# Nanobody design against ribosomal protein bL9

The target is large ribosomal subunit protein bL9 from Pseudomonadota: MQVILLENIGNLGGLGDTVEVKAGYGRNFLIPKGKAVPATKANVAEFEARRAELEKAAAEALAAAQARGEKLAEVGLVTIAANAGDEGKLFGSIGTRDIADAVTAAGCEIDKAEVRLPEGALRETGEHVVAVQVHPEVMIDVTVAVVPE

The starting nanobody, numbered sequentially along its chain: EVQLVESGGGVVQPGGSLRLSCAASGFTISSYNLYWYRQAAGIERELIASILALGFTYYVDSVKGRFTISRDNSENTMYLQMNSLRAEDTGLYYCAAIDRYSPNDEEPFGADYWGQGTLVTVSS

This is the structural model for those sequences.
Amino acid sequence: MQVILLENIGNLGGLGDTVEVKAGYGRNFLIPKGKAVPATKANVAEFEARRAELEKAAAEALAAAQARGEKLAEVGLVTIAANAGDEGKLFGSIGTRDIADAVTAAGCEIDKAEVRLPEGALRETGEHVVAVQVHPEVMIDVTVAVVPE
Amino acid sequence: EVQLVESGGGVVQPGGSLRLSCAASGFTISSYNLYWYRQAAGIERELIASILALGFTYYVDSVKGRFTISRDNSENTMYLQMNSLRAEDTGLYYCAAIDRYSPNDEEPFGADYWGQGTLVTVSS
Repeated sequence: MQVILLENIGNLGGLGDTVEVKAGYGRNFLIPKGKAVPATKANVAEFEARRAELEKAAAEALAAAQARGEKLAEVGLVTIAANAGDEGKLFGSIGTRDIADAVTAAGCEIDKAEVRLPEGALRETGEHVVAVQVHPEVMIDVTVAVVPE
Repeated sequence: EVQLVESGGGVVQPGGSLRLSCAASGFTISSYNLYWYRQAAGIERELIASILALGFTYYVDSVKGRFTISRDNSENTMYLQMNSLRAEDTGLYYCAAIDRYSPNDEEPFGADYWGQGTLVTVSS
């Protein structure tokens, strides 16, 4: 199926490109995630009529995200106190909400949905590098120090 | 608290019409892509229609020409006008929302927020 990209997608193309994709990828990922629309005559005409406006809005959104990322990078080390045993293992865990709350309290407001924990919640004391994605093209590493209470 | 609440489901005869609503609270829908999903008994949820923050719409072939998705940002509500209803349209209808710029791939169904569903039954 042919789709118009509504954002830059590294393996496919840039904003406004019409690309051919497997029908399952379009219907089950790109369209449901709002990353593309079907390249119908109506959608192509609408996109082209608004191309400059849409490109400007995307550039402004990226610039705002980059500025937000710079502020996030300035937060530095974020400390979370947690109950831990003698071996440094937590009795519970530190999840995306806990990290988002700690970063927000440290001066940069973020949402738990922006926190990336691909290996799951933190279960040990120590320093953890946690990626925060504030935009599809903007990801900032935040160091979270989990310390014993 | 963030919520999506569907309403407008019910029992209708084949060929009839229903209008579903999805009211959002705890966030504003203006920067969100909005979706209607349908789940028939024994089948996985399927995307049937979407309306993006940018205004683009999508419909699956089985509802195209019969269903119309719309949004009213001032009412913080999305709608689905369903015309010419058929028995195969019977199911639970869910609304979903994804922030236009949030790449939230961590959710099981890929949406930031889900409603509880409203039942539509099309019976003769």

All structures and binding effects described here are predicted by computation, and none has been measured.

1. The first mutant has leucine in place of Ile98 and glutamate in place of Asp99, both in CDR3. The modelled interface improves, and this mutant becomes the incumbent, the best design so far and the base for further changes. Leu98 packs against target Lys33 as isoleucine did, and position 99 still has no steady partner. Nearby, binder Arg100 gains a hydrogen bond to the backbone of target Leu6, and Tyr101 reaches target Glu7 and His135, while Pro103 leaves target Gln133. The benefit may come from how the loop sits, though neither change can be credited alone.

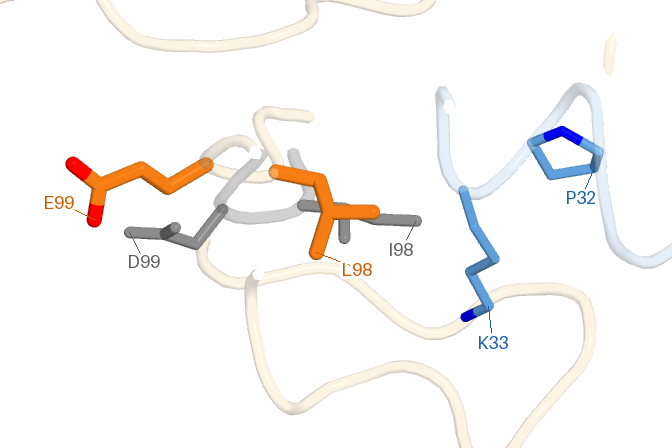
Leu98 and Glu99 in place of isoleucine and aspartate near target Pro32 and Lys33, with old side chains gray, new ones orange and target residues blue. Only one of the repeated predictions is pictured each time, with dashes for its possible hydrogen bonds; the text goes by what most predictions agree on, which may be fewer bonds.

2. Aspartate goes in place of Leu54 in CDR2 and in place of Glu106 in CDR3. The modelled interface deteriorates sharply, leaving no reliable pose. In the incumbent, binder Leu54 lies against the target's own Leu54, and Glu106 forms a salt bridge with target Arg116. Aspartate puts a charge at the hydrophobic contact and shortens the reach of the salt bridge, so either change could be responsible.

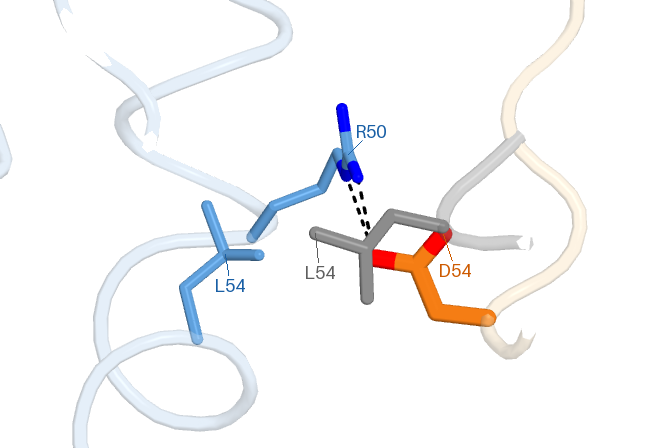
Aspartate in place of binder Leu54, beside target Arg50 and Leu54.

3. With arginine in place of Tyr101 and proline in place of Asp105, both in CDR3, the modelled interface deteriorates greatly, and the binder cannot be placed with confidence. The incumbent's Tyr101 rests against target Glu7, Ala61, His135 and Pro136, while Asp105 pairs with target Lys35. A flexible, charged arginine may be a poor substitute for the ring, and proline removes the acid, but their effects are not separated here.

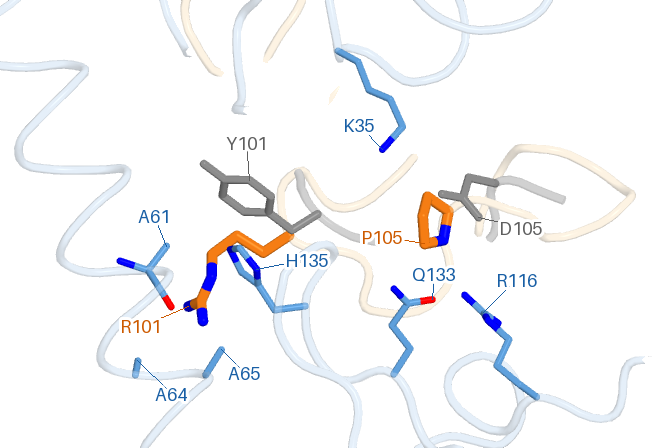
Arg101 and Pro105 in place of tyrosine and aspartate, laid onto the earlier design's pose near target Lys35, Ala61 and His135.

4. This mutant carries tyrosine in place of Pro108 in CDR3, and the modelled interface deteriorates. Proline only grazes target Asn28, Pro32 and Lys33, and tyrosine is just as loosely engaged with Asn28, Phe29 and Lys33. Binder Arg100 also loses its hydrogen bond to target Leu6. In the loop as it stands, the larger ring seems to bring too little packing to repay the loss of proline's rigidity.

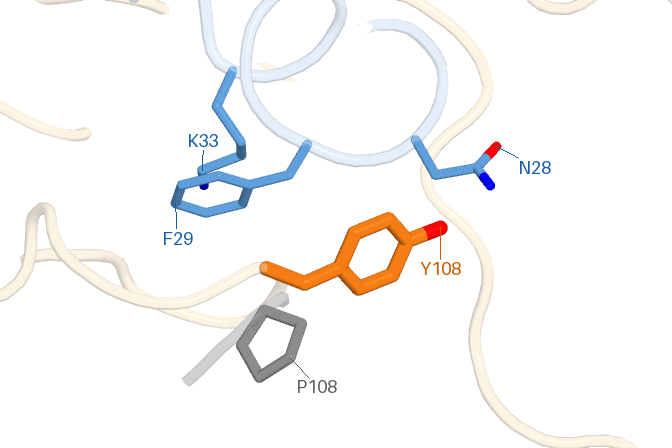
Tyrosine in place of Pro108, with target Asn28, Phe29 and Lys33.

5. CDR3 receives valine in place of Pro103, arginine in place of Asn104, proline in place of Asp105 and alanine in place of Gly110. The modelled interface holds about level, so the incumbent stays. Val103 keeps the backbone hydrogen bond to target Arg116 and trades target Ala113 for Gln133, His135 and Pro136. Ala110 preserves its backbone bond to target Lys33. However, Arg104 only brushes that lysine, Pro105 gives up the salt bridge to target Lys35, and Arg100 lets go of target Leu6. Gains and losses may be cancelling.

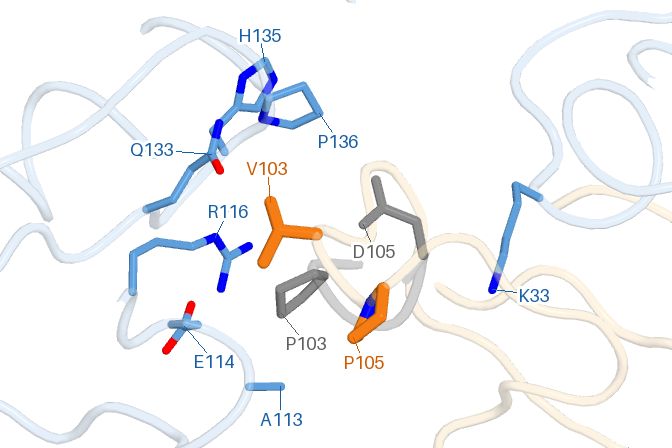
Val103 and Pro105 in place of proline and aspartate, with target Lys33, Glu114, Arg116 and His135.

6. Next come lysine in place of Pro103 and isoleucine in place of Pro108. The modelled interface deteriorates. Pro103 sits against target Ala113 and Glu114 and bonds through its backbone to target Arg116, whereas Lys103 keeps only a faint contact with Ala113. Ile108 remains at the margin of target Asn28 and Lys33. A long, positive side chain may be unwelcome near Arg116, although removing both prolines could also loosen the loop.

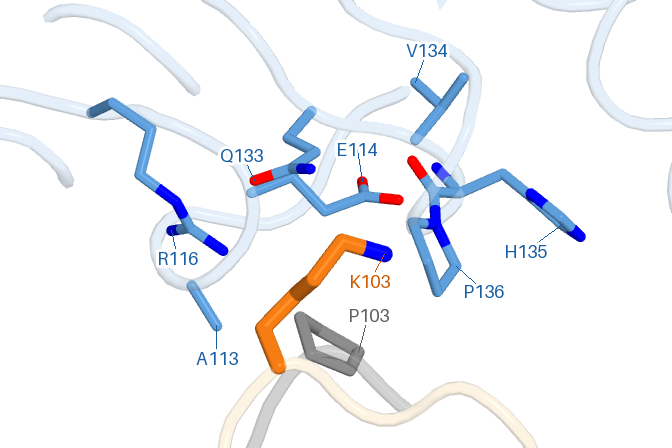
Lysine in place of Pro103, with target Ala113, Glu114 and Arg116.

7. The changes span all three CDRs: glycine in place of Asn33, isoleucine in place of Phe56, phenylalanine in place of Tyr101 and methionine in place of Glu106. The modelled interface deteriorates severely, with no dependable pose. The incumbent's Phe56, in CDR2, nestles among target Leu6, Val37, Asn43, Glu46 and Phe47, a patch that the shorter, branched isoleucine may fill poorly. The mutant also lacks the hydroxyl of Tyr101 and the acid that pairs with target Arg116, so the cause stays open.

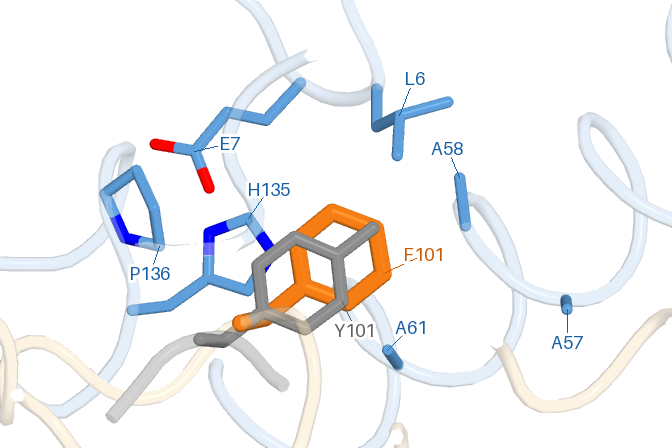
Phenylalanine in place of Tyr101, among target Glu7, Ala61, His135 and Pro136.

8. This mutant has methionine in place of Phe56, isoleucine in place of Tyr101, and tryptophan in place of both Asn104 and Asp105. The modelled interface fares about the same, and the changes are not kept. Met56 reaches the same target residues as phenylalanine, but Ile101 has no lasting contact. Trp104 lies along target Gln133 to Pro136 and hydrogen bonds to the backbone of Val134, while Trp105 meets target Asp111, Ala113 and Glu114. The pose shifts, and CDR2 gains contacts with target Val37, Asn43 and Arg50. The tryptophans plausibly make up for the missing tyrosine, with Trp104 covering part of its surface.

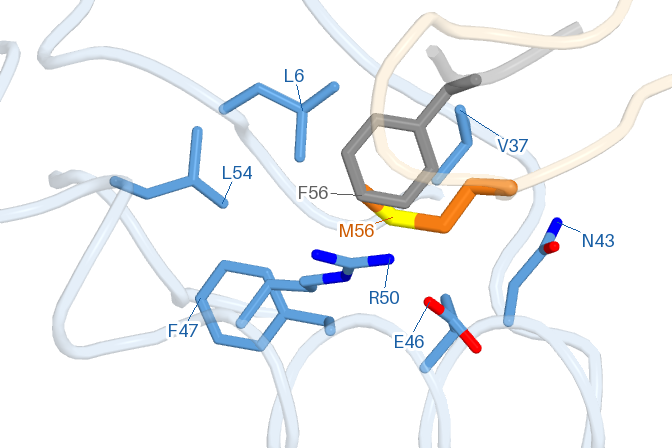
Methionine in place of Phe56, among target Leu6, Val37, Asn43, Glu46 and Phe47.

9. The only change is leucine in place of Tyr101. The modelled interface deteriorates sharply, and no trustworthy pose remains. Tyrosine spans target Glu7, Ala61, His135 and Pro136, which lie far apart in sequence, and a smaller aliphatic side chain probably cannot bridge them. Isoleucine is tolerated here in mutant 8, but it comes with other changes that supply new contacts.

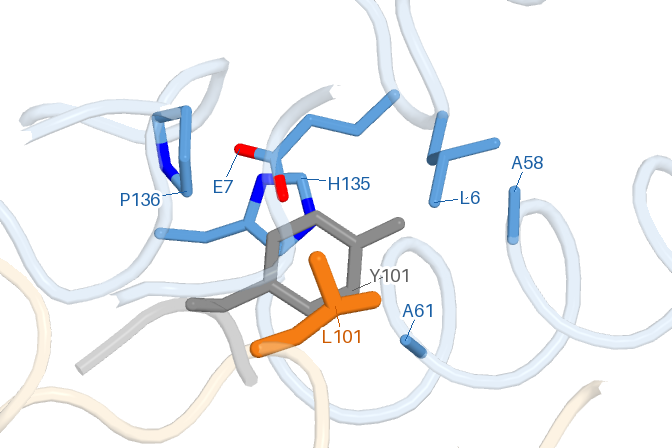
Leucine in place of Tyr101, with target Glu7, Ala61, His135 and Pro136.

10. Valine in place of Pro103 now appears alone. The modelled interface improves, giving a new incumbent. Val103 retains the contact with target Glu114 and the backbone hydrogen bond to Arg116, and exchanges target Ala113 for Gln133, His135 and Pro136. A compact, branched hydrophobic group appears to suit this surface. It apparently outweighs the loss of binder Arg100's bond to target Leu6, Asp105's salt bridge to target Lys35 and Glu107's backbone bond to target Lys33. The neutral result of mutant 5 therefore conceals a change that is useful by itself.

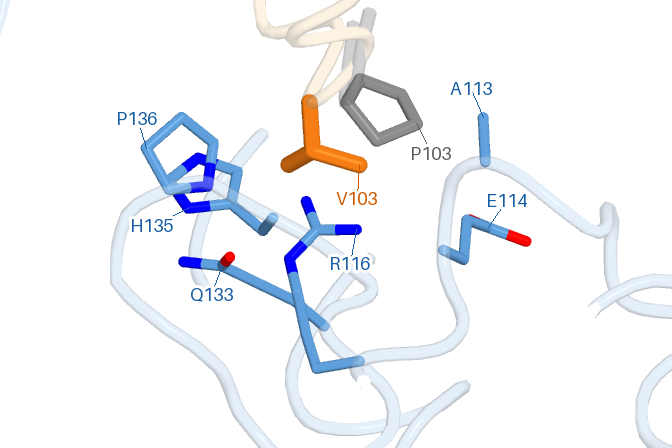
Valine in place of Pro103, with target Glu114, Arg116, Gln133, His135 and Pro136.

11. With serine in place of Val103, the modelled interface deteriorates. Serine keeps the backbone bond to target Arg116, adds a further hydrogen bond to it and still touches target Gln133, but it loses Glu114, His135 and Pro136. New contacts from binder Asp105 to target Phe29 and from Phe109 to target Asn28 do not make up the difference. Nonpolar coverage seems to be worth more here than extra hydrogen bonding.

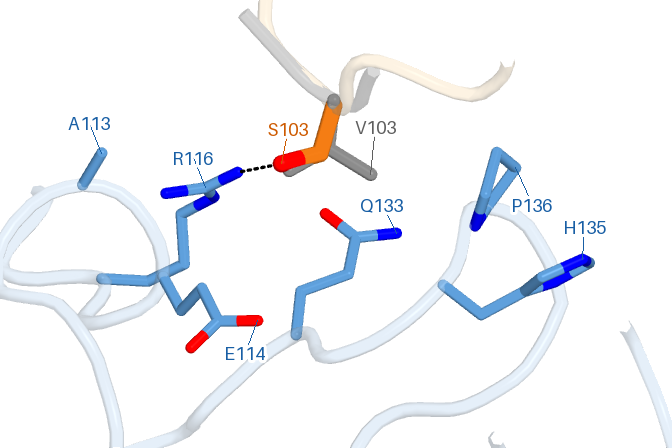
Serine in place of Val103, with target Glu114, Arg116 and Gln133.

12. This mutant combines valine in place of Leu54, tyrosine in place of Pro108, alanine in place of Gly110 and methionine in place of Ala111. The modelled interface improves, and all four changes enter the incumbent. Val54 maintains the backbone bond to target Arg50 and the contact with target Leu54. Ala110 keeps its backbone bond to target Lys33, and Met111 merely skims target Pro32. Tyr108, where proline had no steady partner, settles against target Asn28 and Pro32 and bonds through its backbone to Lys33. Binder Tyr35 gains a bond to the backbone of target Gly34 and Asp105 meets target Phe29 and Lys33, while Asn104 loses its bond to that lysine. Tyr108 alone is unfavorable in mutant 4, so its fit probably depends on Val103 or the accompanying changes.

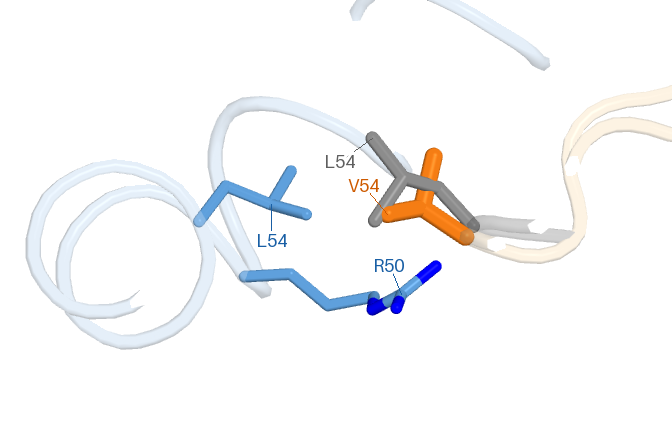
Valine in place of binder Leu54, beside target Arg50 and Leu54.

13. Leucine returns in place of Val54, along with glycine in place of Leu98, serine in place of Val103 and aspartate in place of Glu107. The modelled interface deteriorates greatly, and the pose becomes uncertain. Glycine removes a side chain that packs against target Lys33 and may slacken the base of CDR3, a loop that also holds this lysine through the backbone of Glu107. Ser103 is unfavorable alone, and the other changes probably add to its cost.

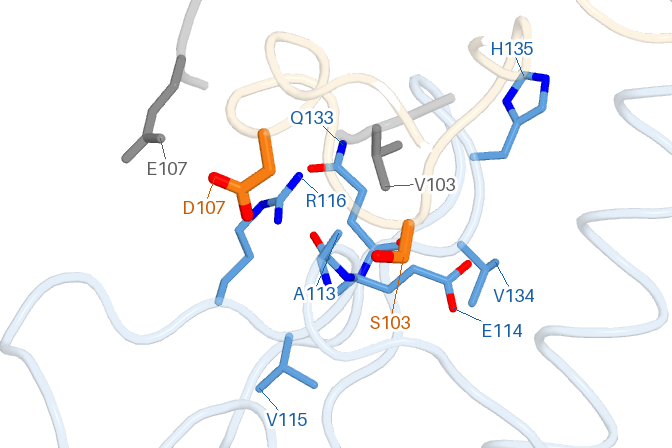
Ser103 and Asp107 in place of valine and glutamate, laid onto the earlier design's pose near target Glu114, Arg116 and Gln133.

14. Here the binder has glutamate in place of Asn33, lysine in place of Val54, glutamine in place of Tyr101 and leucine in place of Asn104. A large deterioration of the modelled interface follows, without a credible pose. In the incumbent, binder Asn33 is peripheral and Asn104 touches target Ala113. Likelier causes are the loss of the Tyr101 ring, which now also reaches target Ala58, and the positive charge at position 54 near target Arg50, though neither is isolated.

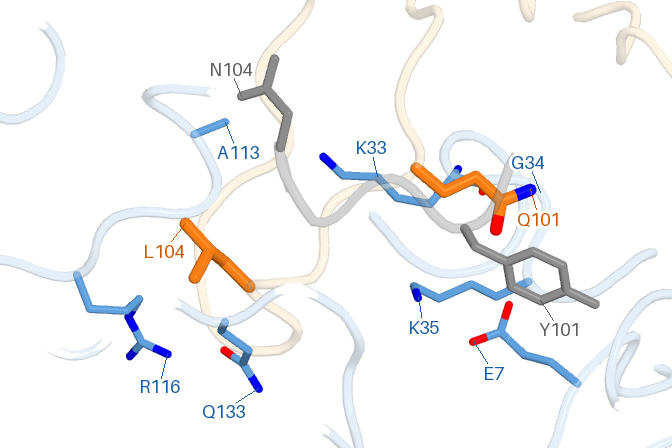
Gln101 and Leu104 in place of tyrosine and asparagine, with target Glu7, Lys33, Ala113 and Arg116.

15. Isoleucine goes in place of Tyr58 in CDR2, and phenylalanine in place of Tyr108. The modelled interface deteriorates. Ile58 keeps the contacts with target Ile31 and Pro38 and adds Val37, but Phe108 no longer holds target Asn28, Pro32 or Lys33. Binder Tyr35 loses its bond to target Gly34 and Asp105 its packing against target Lys33 and Lys35, although Asn104 regains its bond to Lys33. The pattern hints that the hydroxyl of Tyr108 helps seat the loop, but a cost from Ile58 cannot be excluded.

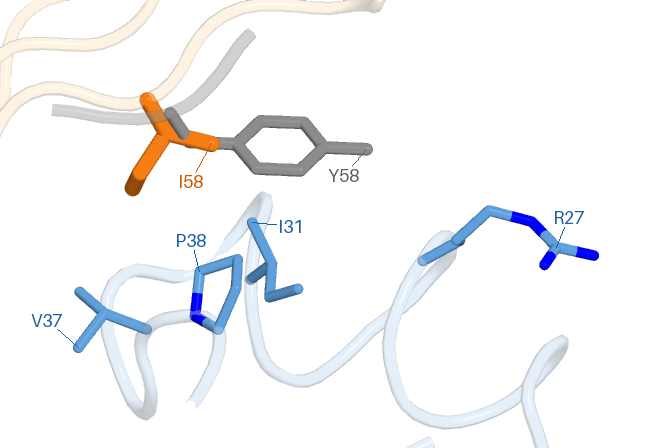
Isoleucine in place of Tyr58, with target Ile31, Val37 and Pro38.

16. Histidine in place of Thr57, in CDR2, leaves the modelled interface essentially unchanged, and the incumbent keeps threonine. Either residue makes only glancing contact with target Asn43. Although its neighbors Phe56 and Tyr58 are both well engaged, this side chain seems to contribute little.

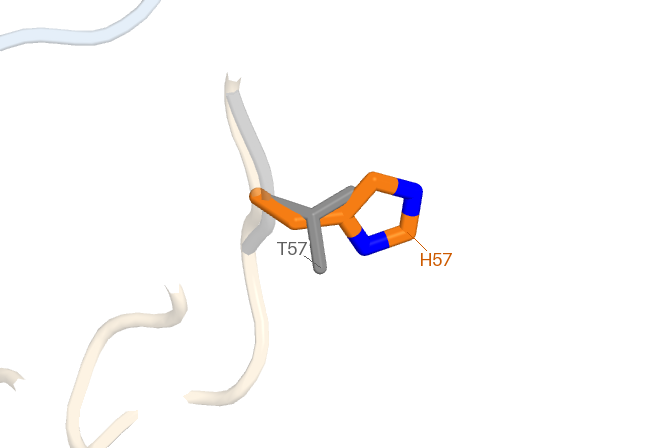
Histidine in place of Thr57, with no target residue near enough to be drawn.

17. This mutant has phenylalanine in place of both Tyr35 in CDR1 and Leu52 in CDR2, tyrosine in place of Phe56 and valine in place of Ala110. The modelled interface deteriorates severely, and the binder has no reliable placement. Phe35 lacks the hydroxyl with which tyrosine bonds to the backbone of target Pro32 and Gly34. The other changes add bulk where the incumbent already meets the target: position 52 at Gly34, position 56 around Val37 and Phe47, and position 110 at Lys33. Lost hydrogen bonds and crowding are both plausible causes.

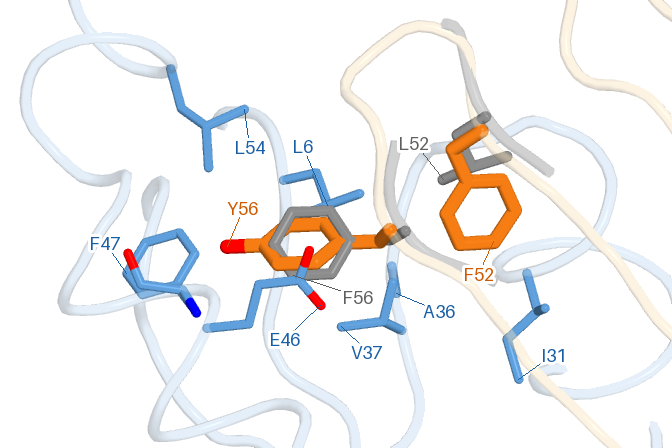
Tyr56 and Phe52 in place of phenylalanine and leucine, with target Leu6, Ile31, Val37 and Phe47.

18. The changes are histidine in place of Phe56, proline in place of Arg100, tyrosine in place of Val103 and serine in place of Asn104. The modelled interface deteriorates sharply, with no convincing pose. Histidine brings polarity to the patch around target Leu6, Val37 and Phe47, and tyrosine may be too large for valine's site beside target His135. Arg100 hardly meets the target, but proline there could distort the backbone next to Tyr101, and Ser104 may forfeit the contact with target Ala113. The share of each change is unknown.

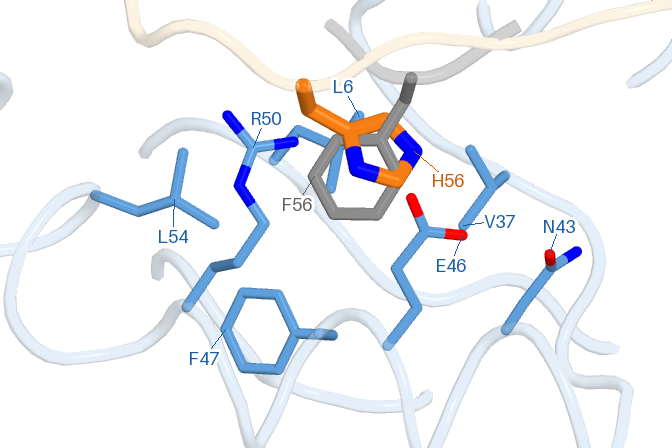
Histidine in place of Phe56, among target Leu6, Val37, Glu46 and Phe47.

The best design overall is mutant 12, whose interface is predicted with confidence and is greatly improved over the start. It carries Val54, Leu98, Glu99, Val103, Tyr108, Ala110 and Met111.

Its sequence: EVQLVESGGGVVQPGGSLRLSCAASGFTISSYNLYWYRQAAGIERELIASILAVGFTYYVDSVKGRFTISRDNSENTMYLQMNSLRAEDTGLYYCAALERYSVNDEEYFAMDYWGQGTLVTVSS

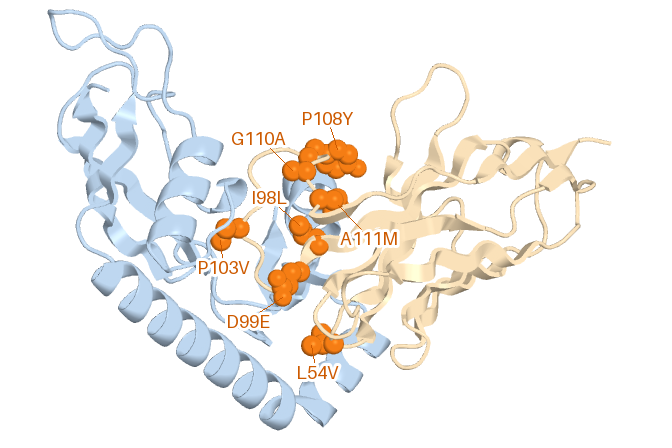
The whole final complex, with the target pale blue, the binder pale orange and the side chains that differ from the start as orange spheres.

The predictions favor a binder that surrounds target Pro32 to Lys35. Binder Tyr35 offers a hydroxyl to the target backbone, and Leu47, Leu52, Leu98 and, in the final loop, Tyr108 supply packing. The backbone at positions 107, 108 and 110 bonds to target Lys33. Acids at 105 and 106 pair with target Lys35 and Arg116, though Asp105 can be replaced alongside other changes without a net cost.

Around this center, they favor hydrophobic side chains of fitting size. Position 56 takes phenylalanine, or perhaps methionine, against target Leu6, Val37 and Phe47. Position 54 takes valine or leucine, and Tyr58 covers target Ile31 and Pro38. The clearest evidence from single changes supports tyrosine at 101 and valine at 103, both reaching target His135 and Pro136.

The predictions argue against replacing Tyr101 without new packing to compensate, and against serine at 103. With less certainty, since these changes come in groups, they also disfavor charge at 54, lysine or tyrosine at 103, isoleucine or polar rings at 56, glycine at 98, and removing the hydroxyl of Tyr35 or Tyr108.